Researcher: How does the starting design, a 91-residue minibinder, sit on its target, a winged helix-turn-helix domain-containing protein from Burkholderiales?

The target sequence is: MATITKKAAILAALHKRSLNRFEAERIGDHCLHSTISELRNDGHSITSSWETVPNRFDGETRVKRYFLLRGAR

The starting design is: MSLIEQFLKKYGLENLYEIKKKYGHNATVKAQDIAIEFVKEKAKEEGIDEDSEEYTDMLLDLTTDIIYILNPGGEPDDDDDEEEEEAKKNQ

Backbone model:
Amino acid sequence: MATITKKAAILAALHKRSLNRFEAERIGDHCLHSTISELRNDGHSITSSWETVPNRFDGETRVKRYFLLRGAR
Amino acid sequence: MSLIEQFLKKYGLENLYEIKKKYGHNATVKAQDIAIEFVKEKAKEEGIDEDSEEYTDMLLDLTTDIIYILNPGGEPDDDDDEEEEEAKKNQ
């Protein structure tokens, strides 16, 4: 009966570790930045930073990584 | 003693700065990987379930403090997502 939404799946994954879009796509979210915007609107504190990941030919690709933070106490 | 204080007592602030020097843009994710291992060991020692809210709070607290240590000017603000903008253009 219950189905997990992409927003819920991404939030659950962010509680375990940070994510970039490649990792989110493996969960089924093809538009991580939109999901992050929804989570921020829900009140979650999420920051981002650029990172590089290896690719097959030209060495590295820059991607944004999102980190769930502890909110206001 | 706070979780960040326990982490720094064991790991060392100098080791966090070594990570920043060694990994550059990737320092934050590398530091989070270390924090995850630390929280897992602490949870195992205290019998805290990794699926519990207590575990989640420990990890979020530690990760947040580490990010601030590595970025002392404050936490990064939200940026526009370039990946979404490019996907929209192609539709």

Modeller: Every structure and binding outcome here is computed rather than measured. On binder helix 3, N26 and Q32 hydrogen-bond to target T52 and S18 respectively, and D33 forms a salt bridge with target R17. Helix 4 lies against target H15, K16 and F67 through R70, while an acidic tail reaches target R21, R40 and W50. Each trial is compared with the template, the best design so far.

Researcher: Would you expect P to H at position 76 and E to F at position 83 to help the binder engage?

Modeller: No, predicted engagement seems unaffected, so the template stays. Position 76 only grazes the target either way. F83 gives up the glutamate's contact with target R21, which suggests that contact matters little.

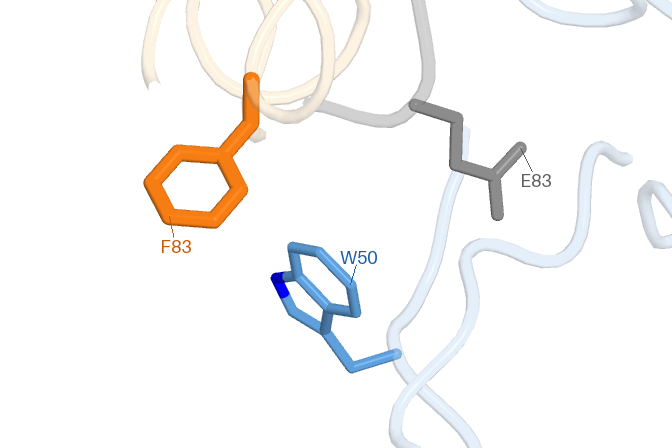
E to F at position 83 near target W50, with the old binder overlaid on the new pose, the old side chain gray, the new orange and target residues blue. These views use one predicted model apiece and draw its polar contacts as dashes; the discussion ignores those that don't recur across predictions.

Researcher: Evaluate H to D at position 25 with L to T at position 60: better, worse or equivalent?

Modeller: A better binder, by prediction, and the new template. The pose shifts. The smaller T60 rests on target L68 and L69 instead of L68 and R70, and binder T63 meets target F67. D25 lies near target R62, where negative charge may suit. Either swap could be responsible.

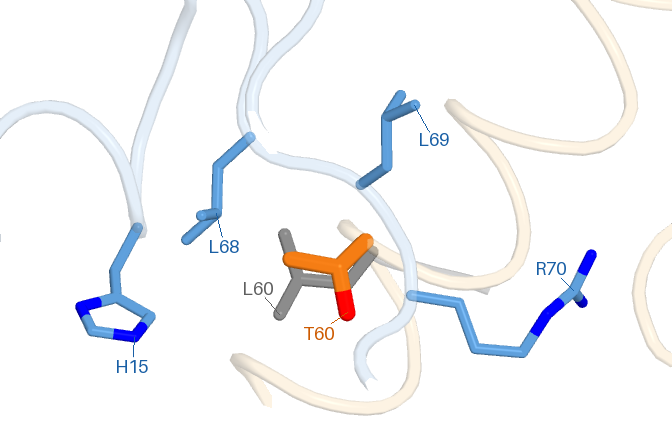
L to T at position 60, with target H15, L68, L69 and R70.

Researcher: Would E to Y at position 50 and D to Y at position 78 leave it binding any differently?

Modeller: No, essentially no differently in the predictions, and neither is kept. Y50 hydrogen-bonds to target K16 through its own backbone, which requires no tyrosine ring. Position 78 has no lasting contact before or after.

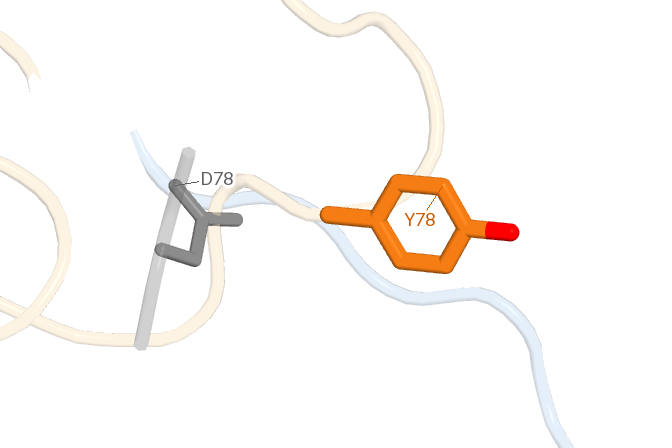
D to Y at position 78, the old binder overlaid on the new pose, with no target residue close enough to draw.

Researcher: Should I expect a boost from E to V at position 50 and T to Y at position 64?

Modeller: No, expect a steep decline. Y64 still touches target L69 but loses the threonine's packing on R70 and hydrogen bond to its backbone. The pose moves, and binder D65 loses its salt bridge to R70. Position 50 remains peripheral, so the bulky ring is the likelier cause.

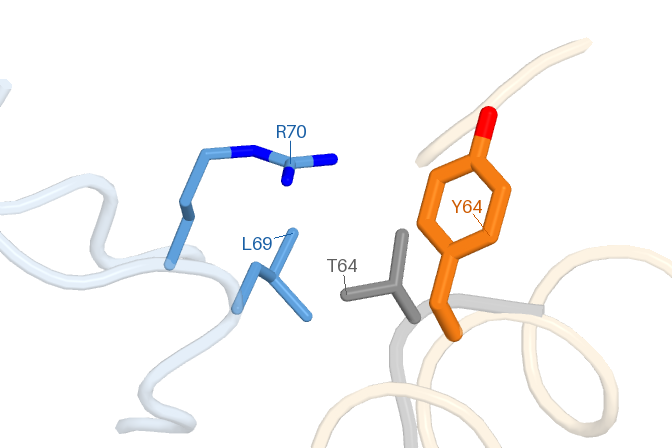
T to Y at position 64, with target L69 and R70.

Researcher: Would T to W at position 60 and E to S at position 75 help engagement?

Modeller: No, they should hinder it. W60 extends to target H15 and R70, but binder Q32, I36 and D51 lose contacts with target F67, R17 and K16 respectively. Position 75 only brushes target T47 either way. Accommodating tryptophan may cost more elsewhere than it gains locally.

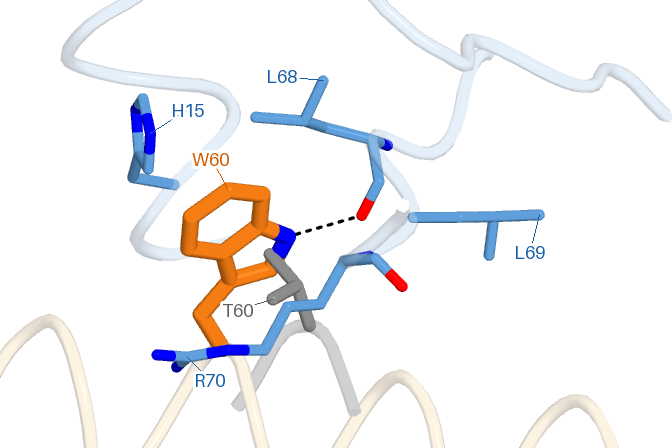
T to W at position 60, with target H15, L68, L69 and R70.

Researcher: How do you rate D to N at position 33 with L to G at position 59?

Modeller: A worse binder, as modelled. Neutral N33 loses the salt bridge to target R17, and glycine has no side chain to replace the leucine against target K16. Both losses plausibly contribute.

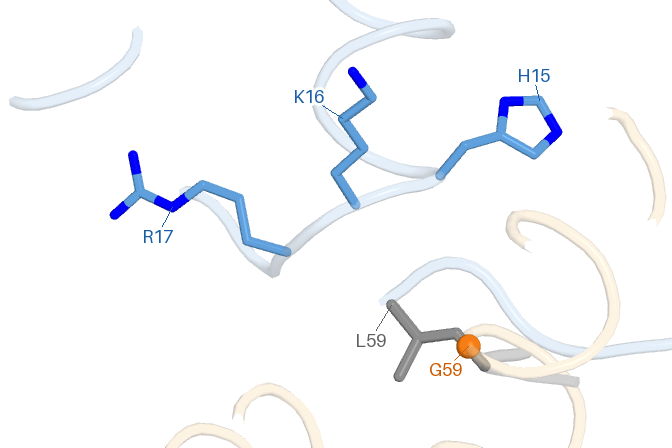
L to G at position 59, with target H15, K16 and R17.

Researcher: Would it bind differently with N to Q at position 26 and Q to Y at position 32?

Modeller: Yes, it is predicted to bind more weakly. Q26 preserves the hydrogen bond to the target's T52 backbone. Y32 lies against target R17, S18 and F67 but lacks the glutamine's hydrogen bonds to S18. In the shifted pose, binder D33 and T63 also lose their partners.

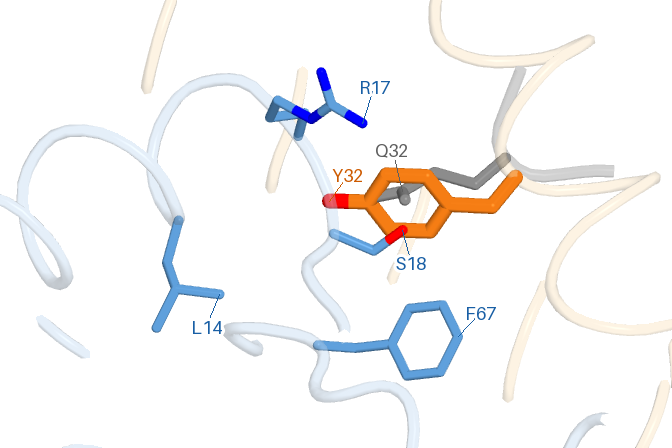
Q to Y at position 32, with target L14, R17, S18 and F67.

Researcher: Should Q to Y at position 32 with I to Y at position 67 boost binding?

Modeller: No, expect no change, so the template stands. The losses seen with Y32 recur. Y67, however, keeps the isoleucine's contact with target F67 and adds hydrogen bonds to T47 and the S48 backbone. That may compensate, along with new contacts from binder E75 and P76.

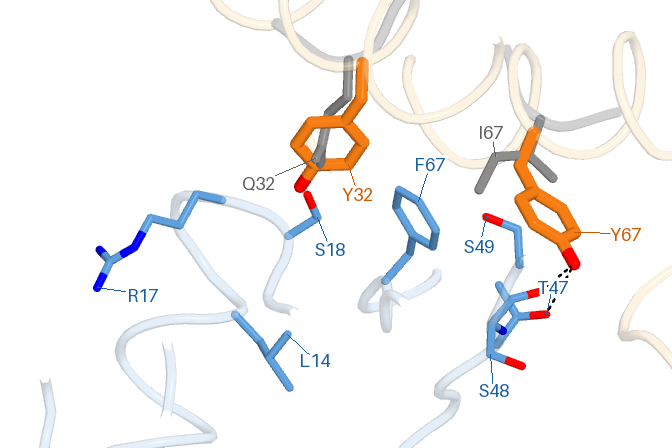
Q to Y at position 32 and I to Y at position 67, with target residues including R17, S18, T47, S48 and F67.

Researcher: Would you expect N to L at position 15 and T to P at position 28 to help?

Modeller: Yes, they should help, and both enter the template. The contacts don't explain why: position 15 has no steady partner, and P28 sits on target F67 as threonine does. Proline might stiffen the start of helix 3.

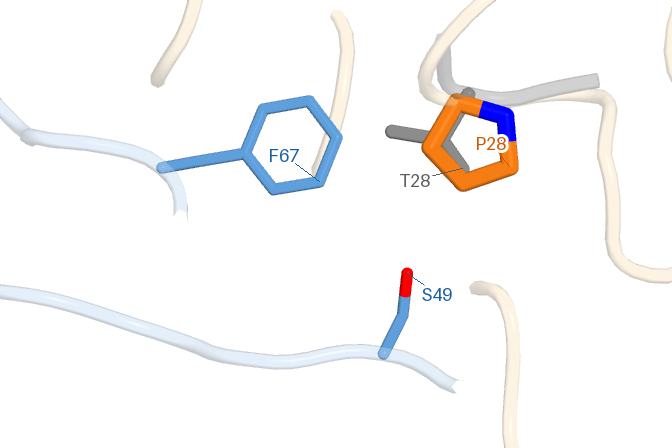
T to P at position 28, with target S49 and F67.

Researcher: Evaluate T to A at position 56 with G to L at position 74.

Modeller: A better predicted binder, so both carry forward. A56 retains the contact with target H15, while L74 adds packing on target T47 that glycine lacks. That nonpolar contact may explain the gain, though the swaps aren't tested separately.

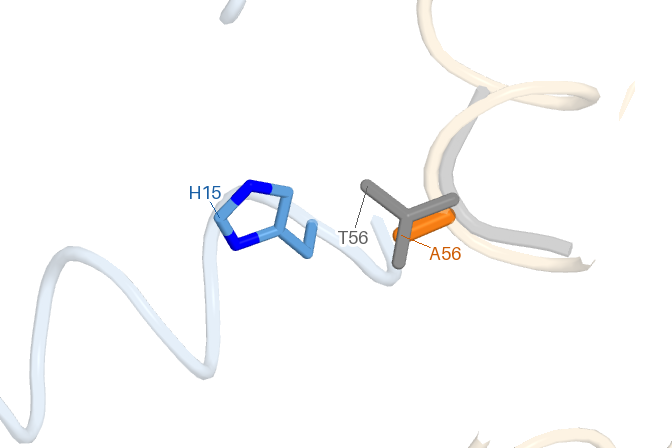
T to A at position 56, with target H15.

Researcher: Would Q to E at position 32 and L to F at position 59 alter binding?

Modeller: Yes, predicted binding is far weaker. In the template, Q32 hydrogen-bonds to target S18 and L59 leans on target K16. The variant cannot be placed reliably, so its contacts offer no explanation.

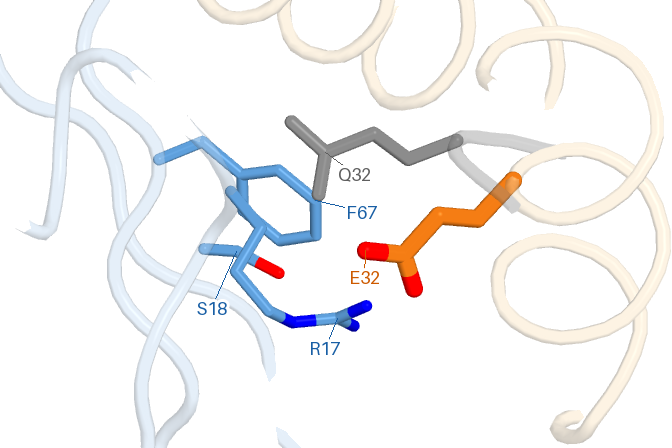
Q to E at position 32, overlaid on the template's pose, with target R17, S18 and F67.

Researcher: Should I expect a boost from D to E at position 57 and L to F at position 59?

Modeller: No, expect a decline. Position 57 has no stable partner either way. F59 spreads beyond target K16 to H15 and R17, while binder T63 leaves target F67. The larger ring may disturb how helix 4 sits.

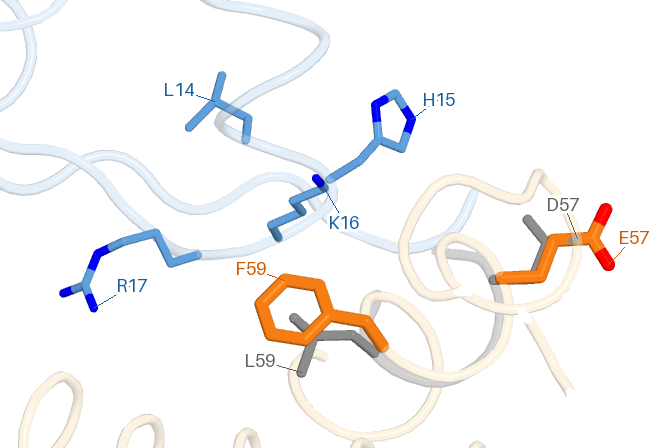
L to F at position 59 and D to E at position 57, with target L14 through R17.

Researcher: Would V to G at position 29 and Q to E at position 32 aid engagement?

Modeller: No, they should hinder it. E32 keeps the hydrogen bonds to target S18 and even adds a salt bridge to R17. But G29 loses the valine's packing on target R65, and binder T63 loses target F67. Glycine may also loosen the helix, though the glutamate could share the blame.

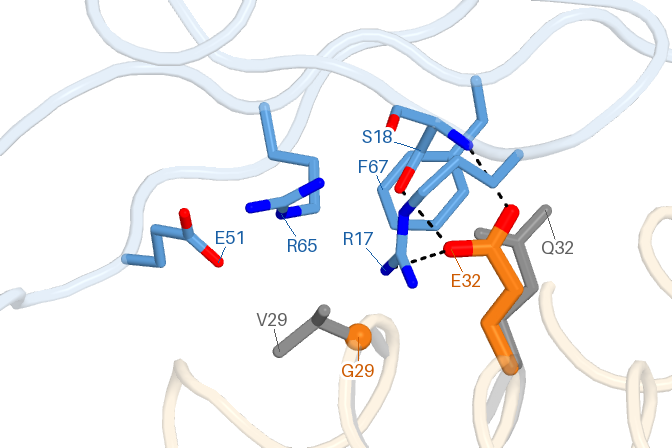
Q to E at position 32 and V to G at position 29, with target R17, S18, E51, R65 and F67.

Researcher: Is T to W at position 60 with K to Y at position 89 better, worse or equivalent?

Modeller: Far worse, as computed, with no dependable pose. In the template, T60 touches target L68 and K89 has no steady contact. Suspicion falls on tryptophan, which also accompanies an earlier decline.

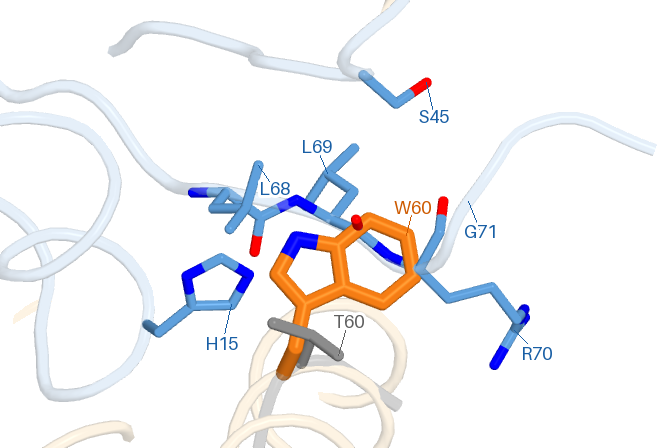
T to W at position 60, overlaid on the template's pose, with target residues including H15, L68, L69 and R70.

Researcher: Would it bind differently with D to Y at position 33 and D to W at position 65?

Modeller: Yes, more weakly, the predictions say. The swaps remove salt bridges to target R17 and R70 respectively. Y33 merely skims target R65 and W65 finds no partner, so aromatic bulk seems a poor substitute for charge.

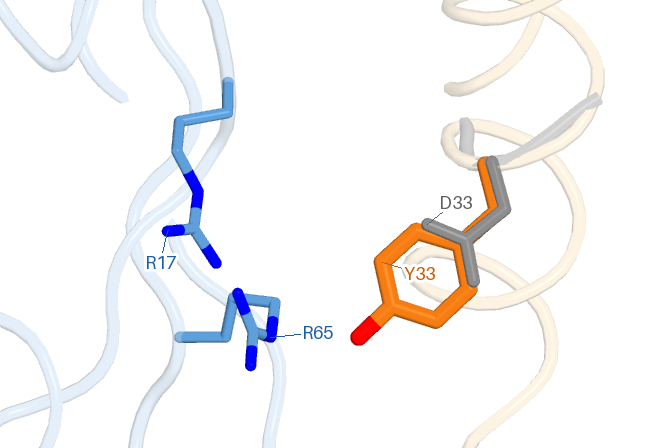
D to Y at position 33, with target R17 and R65.

Researcher: Should D to S at position 33 and D to M at position 79 boost binding?

Modeller: No, expect a decline. S33 loses the salt bridge to target R17. M79 gives up hydrogen bonds to target S48 and K64 and only brushes R40. The recurring declines without D33 suggest its charge matters.

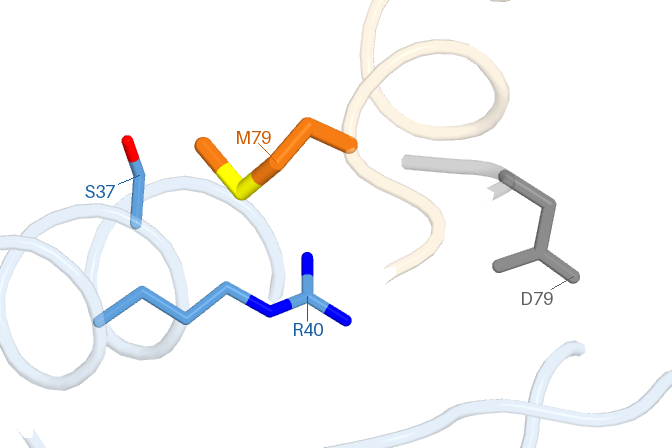
D to M at position 79, the old binder overlaid on the new pose, with target S37 and R40.

Researcher: Would you expect D to S at position 25 and E to R at position 84 to help?

Modeller: No, they should hinder engagement severely, and no trustworthy pose emerges. In the current template, D25 and E84 form salt bridges with target R62 and R21 respectively. Serine removes a negative charge and arginine reverses another, possibly repelling R21.

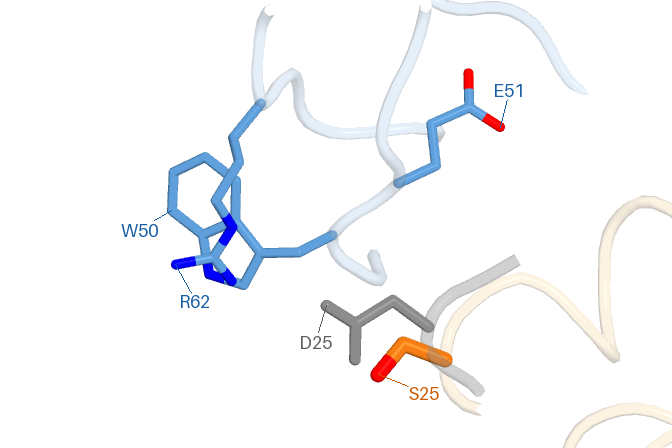
D to S at position 25, overlaid on the template's pose, with target W50, E51 and R62.

Researcher: Evaluate D to P at position 79 with A to V at position 87.

Modeller: Equivalent in predicted binding, and neither is kept. P79 drops the hydrogen bonds to target S48 and K64, and V87 loses backbone pairing with target E60, while binder E85 meets target R62. The lost contacts appear dispensable, which further implicates position 33 in the earlier trial with M79.

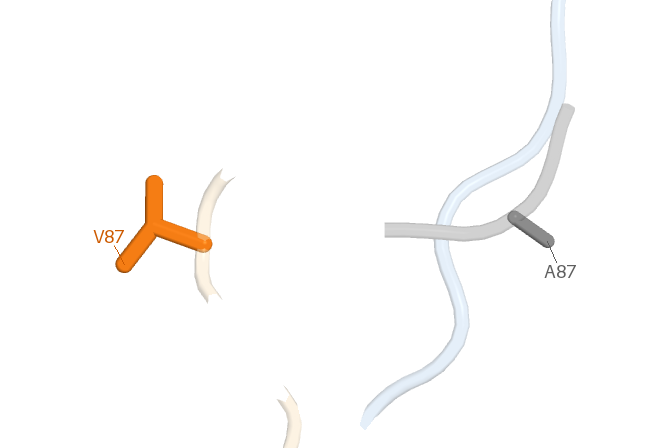
A to V at position 87, the old binder overlaid on the new pose, with no target residue close enough to draw.

Researcher: Which design is best overall?

Modeller: The current template, predicted to bind far better than the start. Its new residues are L15, D25, P28, A56, T60 and L74.

Its sequence is: MSLIEQFLKKYGLELLYEIKKKYGDNAPVKAQDIAIEFVKEKAKEEGIDEDSEEYADMLTDLTTDIIYILNPGLEPDDDDDEEEEEAKKNQ

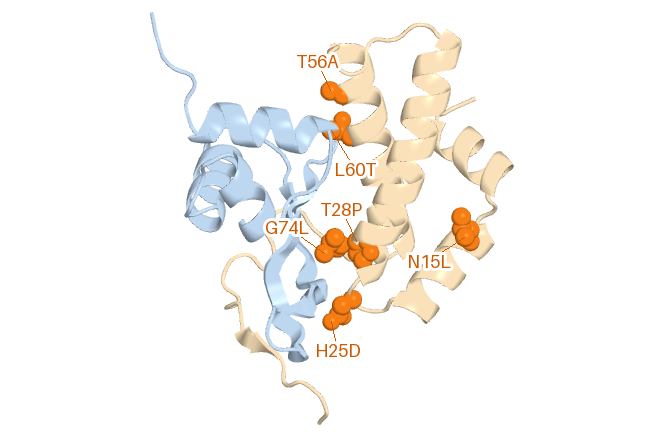
The whole final complex, target pale blue and binder pale orange, with side chains that differ from the start as orange spheres.

Researcher: What does this target want from a binder?

Modeller: The predictions favor acidic side chains facing its arginines: binder D25 at target R62, D33 at R17, D61 and D65 at R70, and E84 at R21. They also favor polar groups that reach the target's backbone, with binder N26 at T52, Q32 at S18 and T64 at R70.

For packing, they favor small to medium side chains: binder P28, T63 and I67 around target F67, V29 on R65, A56 on H15, L59 on K16, T60 on L68 and L74 on T47. Binder positions 76, 78, 79, 83 and 87 look tolerant.

Because swaps come in pairs, individual roles remain inferences. Still, the predictions argue against large aromatics at binder positions 59, 60 and 64, glycine at 29 or 59, replacing Q32, and giving up the negative charge at 25, 33, 65 or 84.